# Two helices against a metallopeptidase family protein

Our target is a metallopeptidase family protein from a Christensenellaceae bacterium; the chain shown may be one domain of it. Metallopeptidases are enzymes that use a bound metal ion to cut peptide bonds.

Target sequence: MNIDCFVSTVENLCQKLPDKIFEGLNLGIGISEEIKLHPKTKKHKAPLYIFGEYRYGIHTGCGILLYYGSFINAYPGISEELLKKKIEETLKHELMHHLETQAGERKLAIADAMRLKGYCDT

The binder is a minibinder of 70 residues. The part we keep returning to is a pair of helices joined by a short loop, with Pro39 in that loop.

Starting design: GFVRLDVDGAIFEFETREEAEAMAKLAREARAFFRSVNPDEEYVRRQLVRWLAVLARRAGVRVYGDELDQ

Co-folded model of the target and the binder:
């Protein structure tokens, strides 16, 4: 799978998801040609690939990065169909981190409101 | 009054039927997404309700129920 097909695969997967899932993901979904290795790879006989990551910063915002180089090097000889499934699994995993982060921010806000005593009357 | 939507024990109160139907559609689509990540029904239900509650409160929609985050 070349990078153009990888990009198209990611775009098609995103089009099948509700737009609200991407709310607050202001840095979007980026694709890097980098082969990303886990910091512990040098301590192991086989490479420990990183396929994607969810990034956030107080001043930079929230984004997802997918490592095309890691996919291609981790799965030599894989069928295009199976590779698309791996891409889908990775993308959904990173999107889940985004949604959990949003829910966690609301959880902290609710806890603060409960401590103020006038807010949690149910 | 208002239109009530029950999503797994969380009650959402909308001013219009159109708003309630839009949330119901989103809930179905998001549930499918959460299941595709983790098929554990308890996980799916909890994450869906928590996330929908965040969206509703940002839009000024009243929401309550036992399934809301502690």
């Amino acid at each position: 799978m070349n990078i153009d097909c990888f990009v198209s695969t990611v775009e098609n997967l995103c089009q099948k998801l509700p737009d609200k899932i991407f709310e607050g993901l202001n840095l979007g979904i980026g694709i890097s040609e980098e082969i990303k290795l886990h910091p512990k790879t040098k301590k192991h006989k086989a490479p420990l690939y990183i396929f994607g990551e969810y990034r956030y910063g107080i001043h930079t915002g929230c984004g997802i990065l997918l490592y095309y180089g890691s996919f291609i090097n981790a799965y030599p000889g894989i069928s295009e169909e199976l590779l698309k499934k791996k891409i889908e699994e990775t993308l959904k995993h990173e999107l889940m981190h985004h949604l959990e982060t949003q829910a966690g921010e609301r959880k902290l806000a609710i806890a603060d409101a409960m401590r103020l005593k006038g807010y949690c009357d149910t | 009054g208002f239109v009530r939507l029950d999503v797994d024990g969380a009650i959402f109160e909308f001013e219009t039927r159109e708003e309630a139907e839009a949330m119901a559609k989103l809930a179905r689509e998001a549930r499918a997404f959460f299941r595709s990540v983790n098929p554990d029904e308890e996980y799916v239900r909890r994450q869906l309700v928590r996330w929908l509650a965040v969206l509703a409160r940002r839009a000024g929609v009243r929401v309550y129920g036992d399934e809301l985050d502690q």

How does it sit? The model cannot say with confidence, so we begin without a trustworthy list of contacts. And one caution for everything that follows: the structures are modelled, and every effect on binding is a prediction read from those models, not a measurement.

The starting design is our first incumbent. Each candidate is compared with the incumbent of the moment, and replaces it only if it is predicted to do better.

## Candidate 1: glutamine in place of Phe33

We start on helix 1, with glutamine in place of Phe33. The incumbent's placement is uncertain, so we cannot say what this phenylalanine touches.

Glutamine in place of Phe33, against the target: predicted unfavorable. The incumbent stays. The new model is no more certain than the old, so contacts explain nothing here. A plausible reason is the loss of a large greasy ring in exchange for a polar chain.

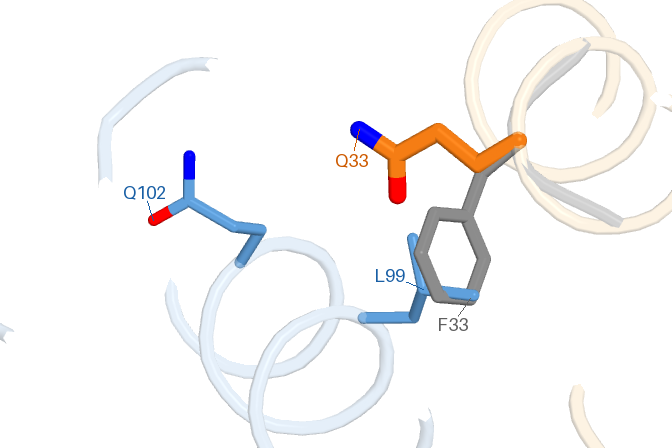
Glutamine in place of Phe33, with the old side chain in gray, the new one in orange, and target residues Leu99 and Gln102 in blue. Here and below, any dashes link polar atoms that lie close in one sampled model; the description keeps to bonds found in a majority of the models.

## Candidate 2: glutamine in place of Leu26

The next substitution is also on helix 1: glutamine in place of Leu26. Again, the old residue has no dependable contacts to report.

With this substitution applied, binding to the target is presumably reduced, and the incumbent holds its place. The placement remains unclear. Glutamine is more polar than leucine, which may cost greasy contact, either with the target or inside the binder.

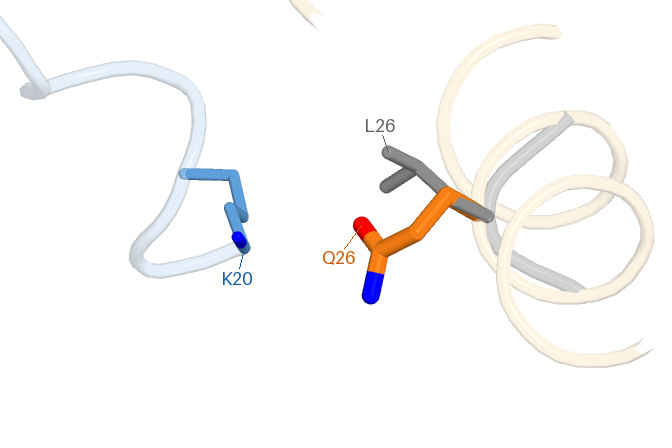
Close-up of glutamine in place of Leu26, with Lys20 of the target.

## Candidate 3: alanine in place of Leu55

Now to helix 2, and alanine in place of Leu55. What the leucine does at the interface is, once more, not resolved.

Should this substitution be adopted, the target is predicted to be held more weakly. We keep the incumbent. There is still no reliable pose. Alanine is much smaller than leucine, so lost greasy bulk is a reasonable guess, but the model cannot show where it matters.

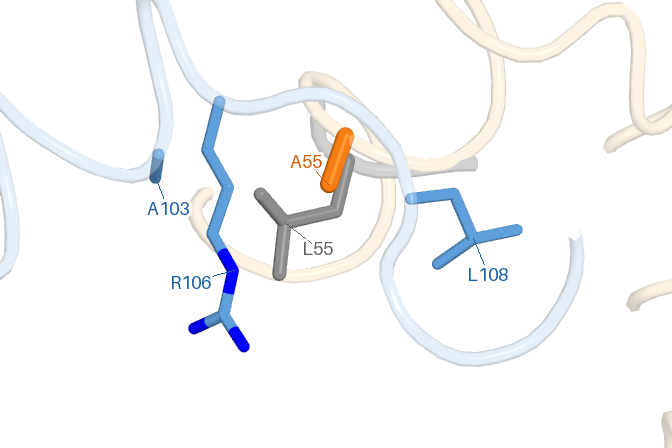
Close-up of alanine in place of Leu55, with Ala103, Arg106 and Leu108 of the target.

## Candidate 4: methionine in place of Phe34

A change is made next door to Phe33: methionine in place of Phe34. The old side chain has no confident contacts.

The predicted outcome for binding is a large improvement, and this candidate becomes the incumbent. Met34 now rests against the target's Met96, in a pose we can read. Methionine is slimmer and more flexible than phenylalanine while still greasy, which may let it fit better here.

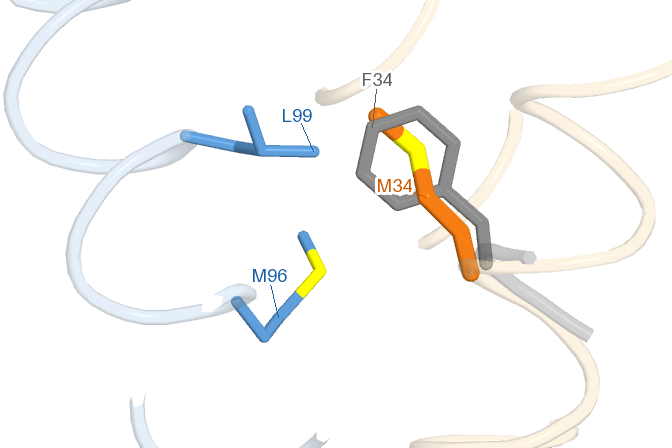
Close-up of methionine in place of Phe34, with Met96 and Leu99 of the target.

## Candidate 5: glycine in place of Pro39

Building on Met34, we turn to the loop, with glycine in place of Pro39. The proline makes no lasting contact with the target.

Glycine in place of Pro39, against the target: no effect to speak of, by prediction. The incumbent stays. Glycine makes no steady contact either, which fits the result. Elsewhere, the binder's Arg50 gains a salt bridge with the target's Glu105, without a visible benefit in the prediction.

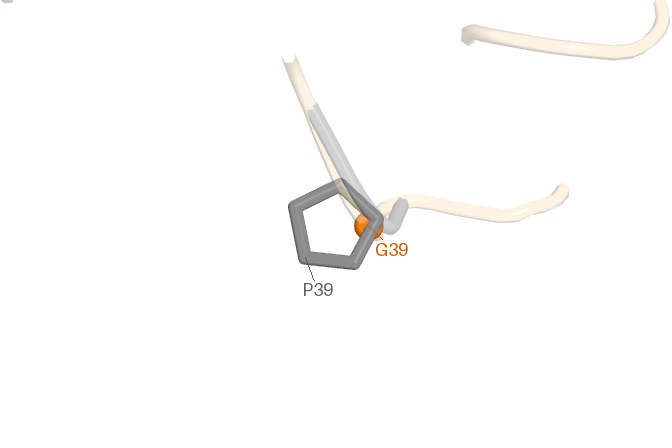
Close-up of glycine in place of Pro39, with no target residue near enough to be drawn.

## Candidate 6: phenylalanine in place of Met23

On helix 1 we try phenylalanine in place of the binder's Met23, another residue without a steady target contact.

With the substitution applied, binding is presumably maintained, at about the same level, and the incumbent is kept. Phe23 does not reach the target reliably, so a neutral result makes sense. The binder's Arg58 picks up a salt bridge with the target's Glu23, but this too brings no clear predicted gain.

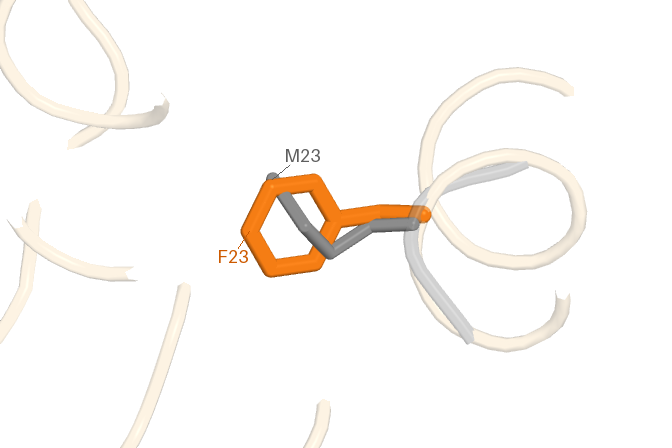
Close-up of phenylalanine in place of Met23, with no target residue near enough to be drawn.

## Candidate 7: phenylalanine in place of Arg58

That arginine is itself the next site: phenylalanine in place of Arg58, on helix 2. In the incumbent, Arg58 hydrogen-bonds to the target's Gln102.

Should we adopt this, the target is expected to be held more weakly. The incumbent survives. Phe58 finds new neighbors in the target's Arg106 and Ile110, but its side chain cannot hydrogen-bond to Gln102 as arginine does, and that loss may outweigh the new packing.

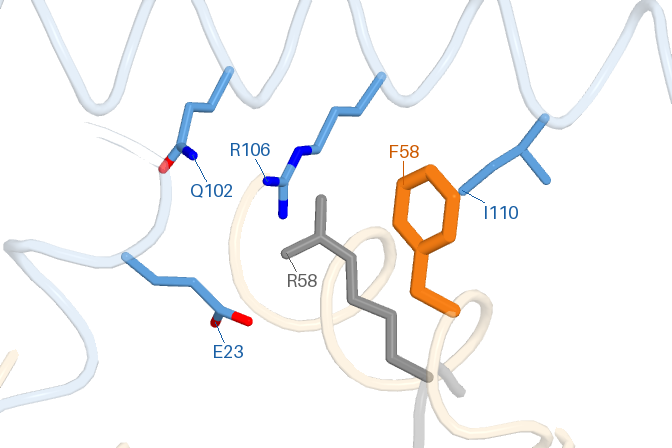
Close-up of phenylalanine in place of Arg58, with Glu23, Gln102, Arg106 and Ile110 of the target.

## Candidate 8: aspartate in place of Phe33

We return to Phe33, whose contacts we can now read, and put aspartate in its place. The ring sits among the target's Leu17, Ile21, Lys92, Leu95, Met96 and Leu99.

The outcome predicted for binding is a steep decline, and the incumbent stays. The confident pose is lost as well. Aspartate is small and negatively charged, so it is probably a poor substitute for an aromatic ring in such largely greasy surroundings.

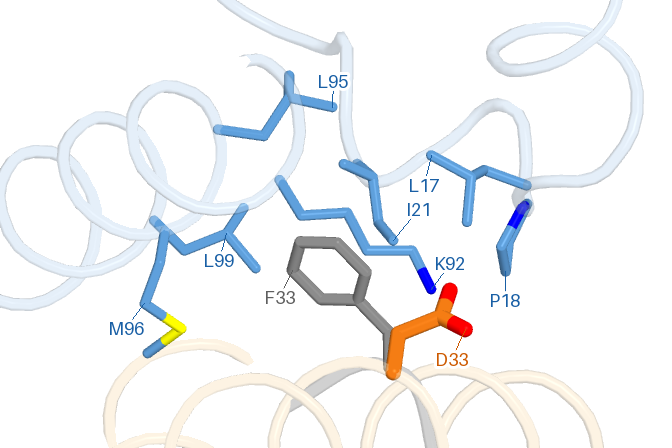
Close-up of aspartate in place of Phe33, with Leu17, Pro18, Ile21, Lys92, Leu95, Met96 and Leu99 of the target.

## Candidate 9: aspartate in place of Glu29

Further back on helix 1, the substitution is aspartate in place of Glu29. The glutamate lies against the target's Pro18.

Aspartate in place of Glu29, against the target: essentially no predicted effect. We carry the incumbent on. Asp29 keeps the contact with Pro18, and the negative charge is preserved, so little of the chemistry has changed.

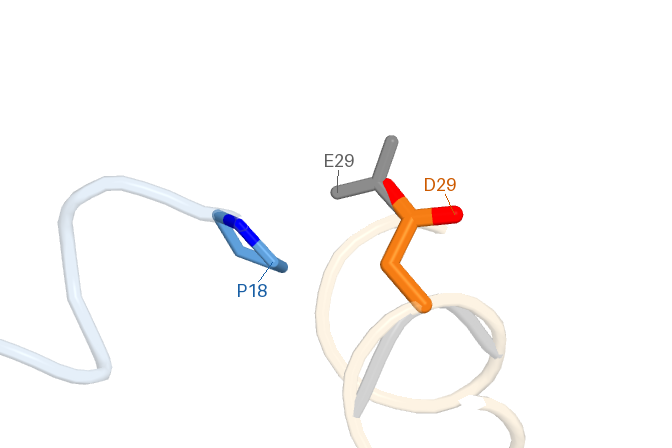
Close-up of aspartate in place of Glu29, with Pro18 of the target.

## Candidate 10: glutamine in place of Glu29

At the same position, consider glutamine in place of Glu29. This removes the charge but keeps the length, and the residue to watch is still the target's Pro18.

With glutamine there, binding is presumably maintained, roughly unchanged. The incumbent remains. Gln29 also stays against Pro18, which suggests that the negative charge itself is not essential at this spot.

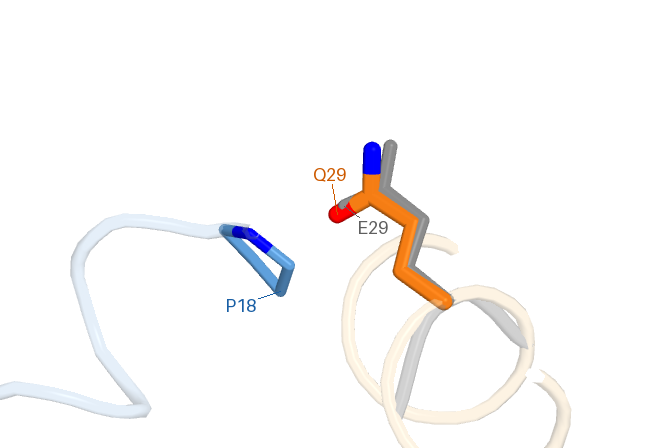
Close-up of glutamine in place of Glu29, with Pro18 of the target.

## Candidate 11: leucine in place of Glu29

One more at this site: leucine in place of Glu29, now giving up polarity altogether, opposite the same Pro18.

Should it be adopted, the target is predicted to be held far more weakly, so the incumbent stays. No reliable pose survives, and the contacts cannot tell us why. Since aspartate and glutamine are both tolerated, a need for a polar side chain is the simplest inference.

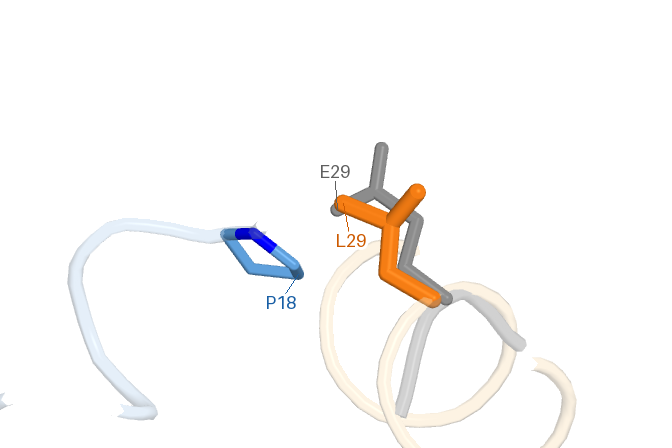
Close-up of leucine in place of Glu29, with Pro18 of the target.

## Candidate 12: alanine in place of Val37

Near the end of helix 1, a change is made: alanine in place of Val37. The valine packs against the target's Lys92 and Met96.

The predicted outcome for binding is a marked decline; the incumbent is retained. Yet Ala37 still touches both residues, and the binder's Ser36 even gains contact with Lys92. Alanine offers less greasy surface than valine, which may contribute, but the contacts do not account for so large a drop.

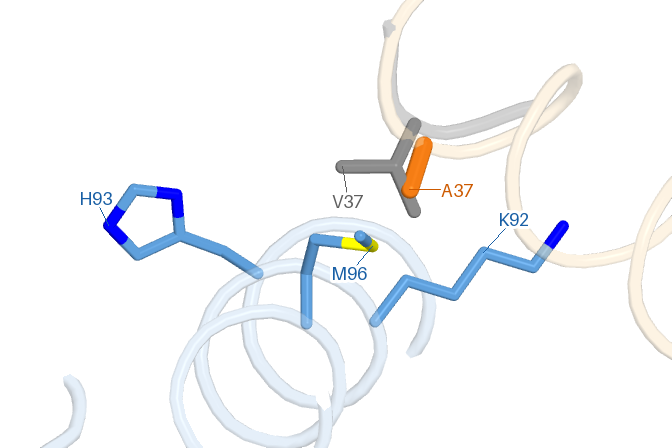
Close-up of alanine in place of Val37, with Lys92, His93 and Met96 of the target.

## Candidate 13: leucine in place of Gln47

Over on helix 2, we try leucine in place of Gln47, which sits against the target's Met96.

Leucine in place of Gln47, against the target: favorable, by prediction. It becomes the new incumbent, carrying Met34 along. Leu47 touches Met96 and Glu100, Met34 adds Leu99, and Arg50 forms a salt bridge with Glu105, while Tyr43 gives up its packing on Met96. A greasy side chain probably suits Met96 better than a polar one.

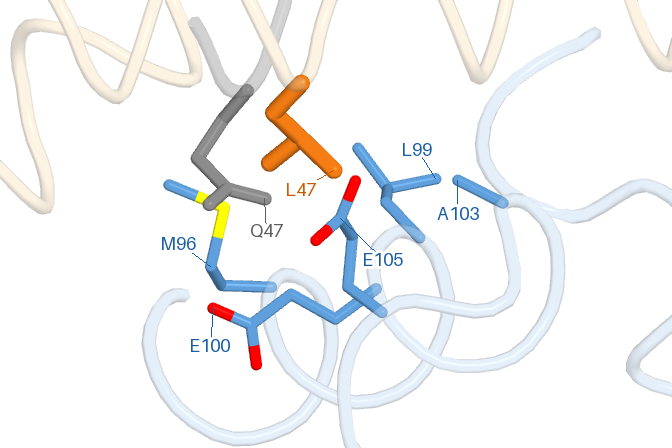
Close-up of leucine in place of Gln47, with Met96, Leu99, Glu100, Ala103 and Glu105 of the target.

## Candidate 14: phenylalanine in place of Met34

With Leu47 in place, we test phenylalanine in place of Met34, which packs on the target's Met96 and Leu99.

With the ring restored, binding is presumably much reduced, and the incumbent stays. Phe34 touches the same two residues, so the contact list does not explain the fall. A bulkier, more rigid side chain may simply fit less well.

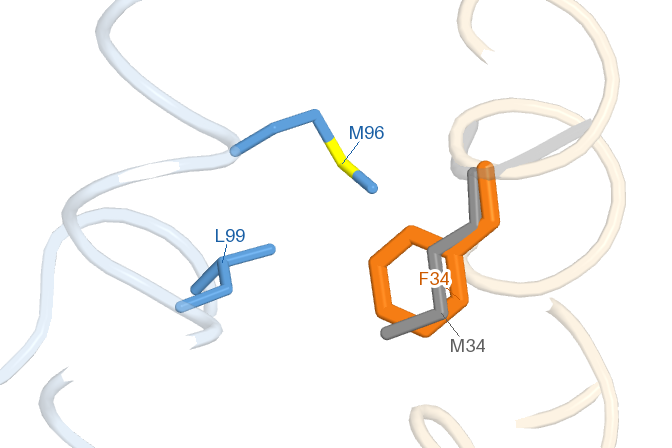
Close-up of phenylalanine in place of Met34, with Met96 and Leu99 of the target.

## Candidate 15: glutamate in place of Leu47

Back to position 47, with glutamate in place of the leucine that packs on the target's Met96 and Glu100.

Should this be adopted, the target is expected to be held more weakly. We keep the incumbent. The pose shifts: Tyr43 regains Met96 and Val54 meets Ala103, but Leu26 leaves Pro18, Met34 leaves Leu99, and Arg50 swaps its salt bridge for an unfavorable approach to Lys107. Glu47 still reaches Met96, but its charge probably suits that spot poorly, with the like-charged Glu100 close by.

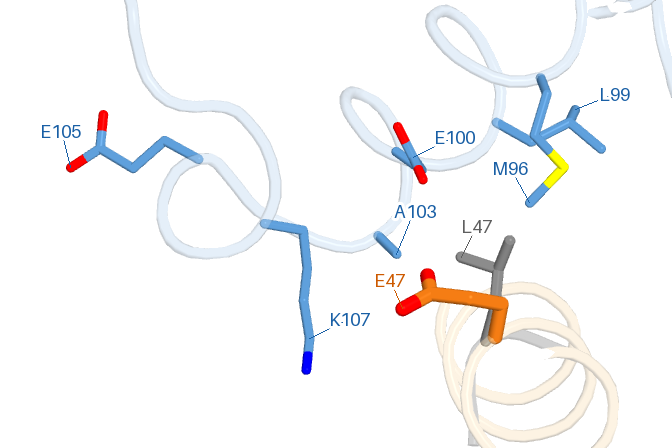
Close-up of glutamate in place of Leu47, with Met96, Leu99, Glu100, Ala103, Glu105 and Lys107 of the target.

## Candidate 16: isoleucine in place of Ala30

A change is made on helix 1: isoleucine in place of Ala30, a small residue that only grazes the target's Pro18.

The predicted outcome for binding is no real change, and the incumbent continues. Ile30 does pack on Pro18 and Ile21. However, Leu26 loses Pro18 and Trp51 loses Ile21, so the added bulk may just replace contacts already made by its neighbors.

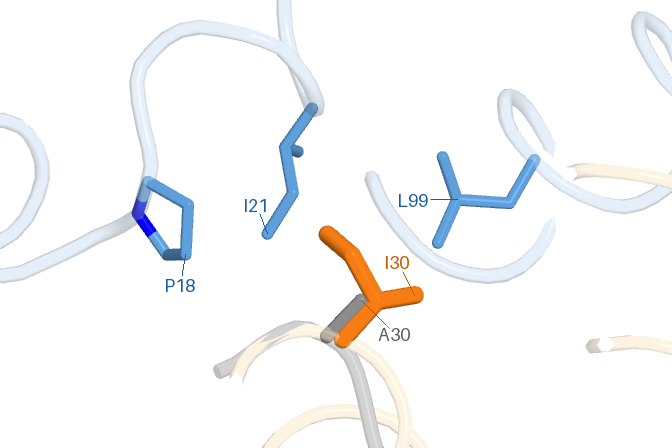
Close-up of isoleucine in place of Ala30, with Pro18, Ile21 and Leu99 of the target.

## Candidate 17: lysine in place of Leu47

Position 47 again, this time with lysine in place of Leu47 and its packing on the target's Met96 and Glu100.

Lysine in place of Leu47, against the target: strongly unfavorable, by prediction. The incumbent stands. Lys47 keeps both contacts and adds salt bridges to Glu100 and Glu105. Arg50 and Val54 also gain packing, but Leu26 loses Pro18, Met34 loses Leu99, and Arg58 loses its hydrogen bond to Gln102. Even an attractive charge, it seems, does not replace a greasy side chain here.

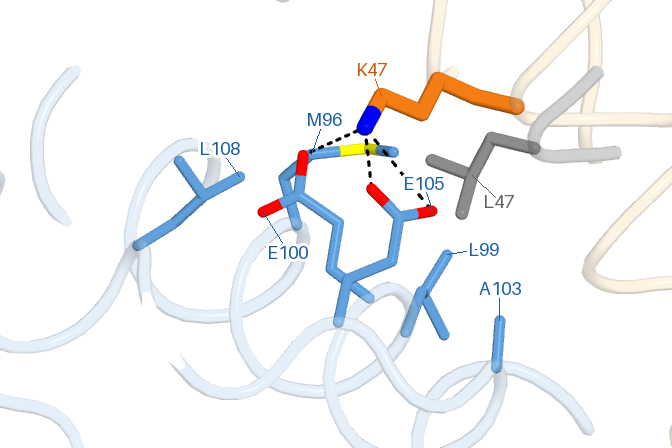
Close-up of lysine in place of Leu47, with Met96, Leu99, Glu100, Ala103, Glu105 and Leu108 of the target.

## Where we end up

The best design overall is the incumbent from candidate 13. It differs from the start by two substitutions, methionine in place of Phe34 and leucine in place of Gln47, and is predicted to bind far better.

Final design: GFVRLDVDGAIFEFETREEAEAMAKLAREARAFMRSVNPDEEYVRRLLVRWLAVLARRAGVRVYGDELDQ

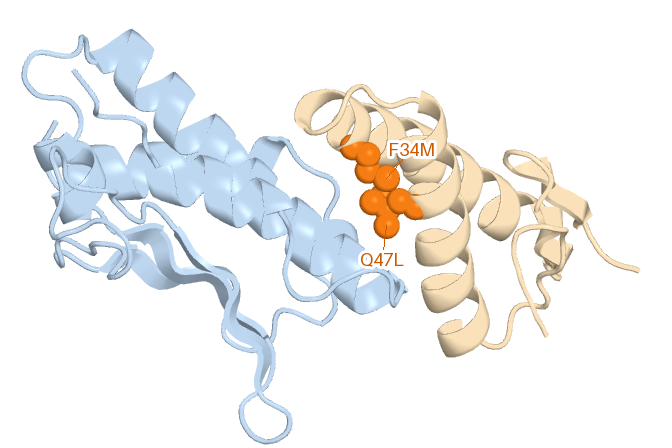
The whole final complex, with the target in pale blue, the binder in pale orange, and the side chains that differ from the start as orange spheres.

## What this target wants from a binder

The predictions favor a greasy center flanked by polar contacts. Phe33 anchors helix 1 among Leu17, Ile21, Lys92, Leu95 and Leu99 of the target; both polar replacements are predicted to hurt. Beside it, position 34 favors methionine over phenylalanine, in two separate comparisons. Position 37 favors valine over the smaller alanine, though the contacts leave the size of that effect unexplained. On helix 2, position 47 favors leucine over glutamine, glutamate and lysine, so charge of either sign is best avoided against Met96.

At the edges, polarity pays. Position 29, by Pro18, accepts glutamate, aspartate or glutamine but not leucine, and position 58 favors arginine, which can hydrogen-bond to Gln102. Trp51, on Lys20, Ile21 and Leu99, and Tyr43, hydrogen-bonded to Glu100, also belong to the final interface, but neither has been varied.

Leu26 and Leu55 look worth keeping, with more doubt, since both were tested before there was a readable pose. Positions 23, 30 and 39 appear tolerant of the single change tried at each. The broader lesson is that a new contact is not automatically a gain: several candidates add salt bridges or packing and are still predicted to do no better, or worse.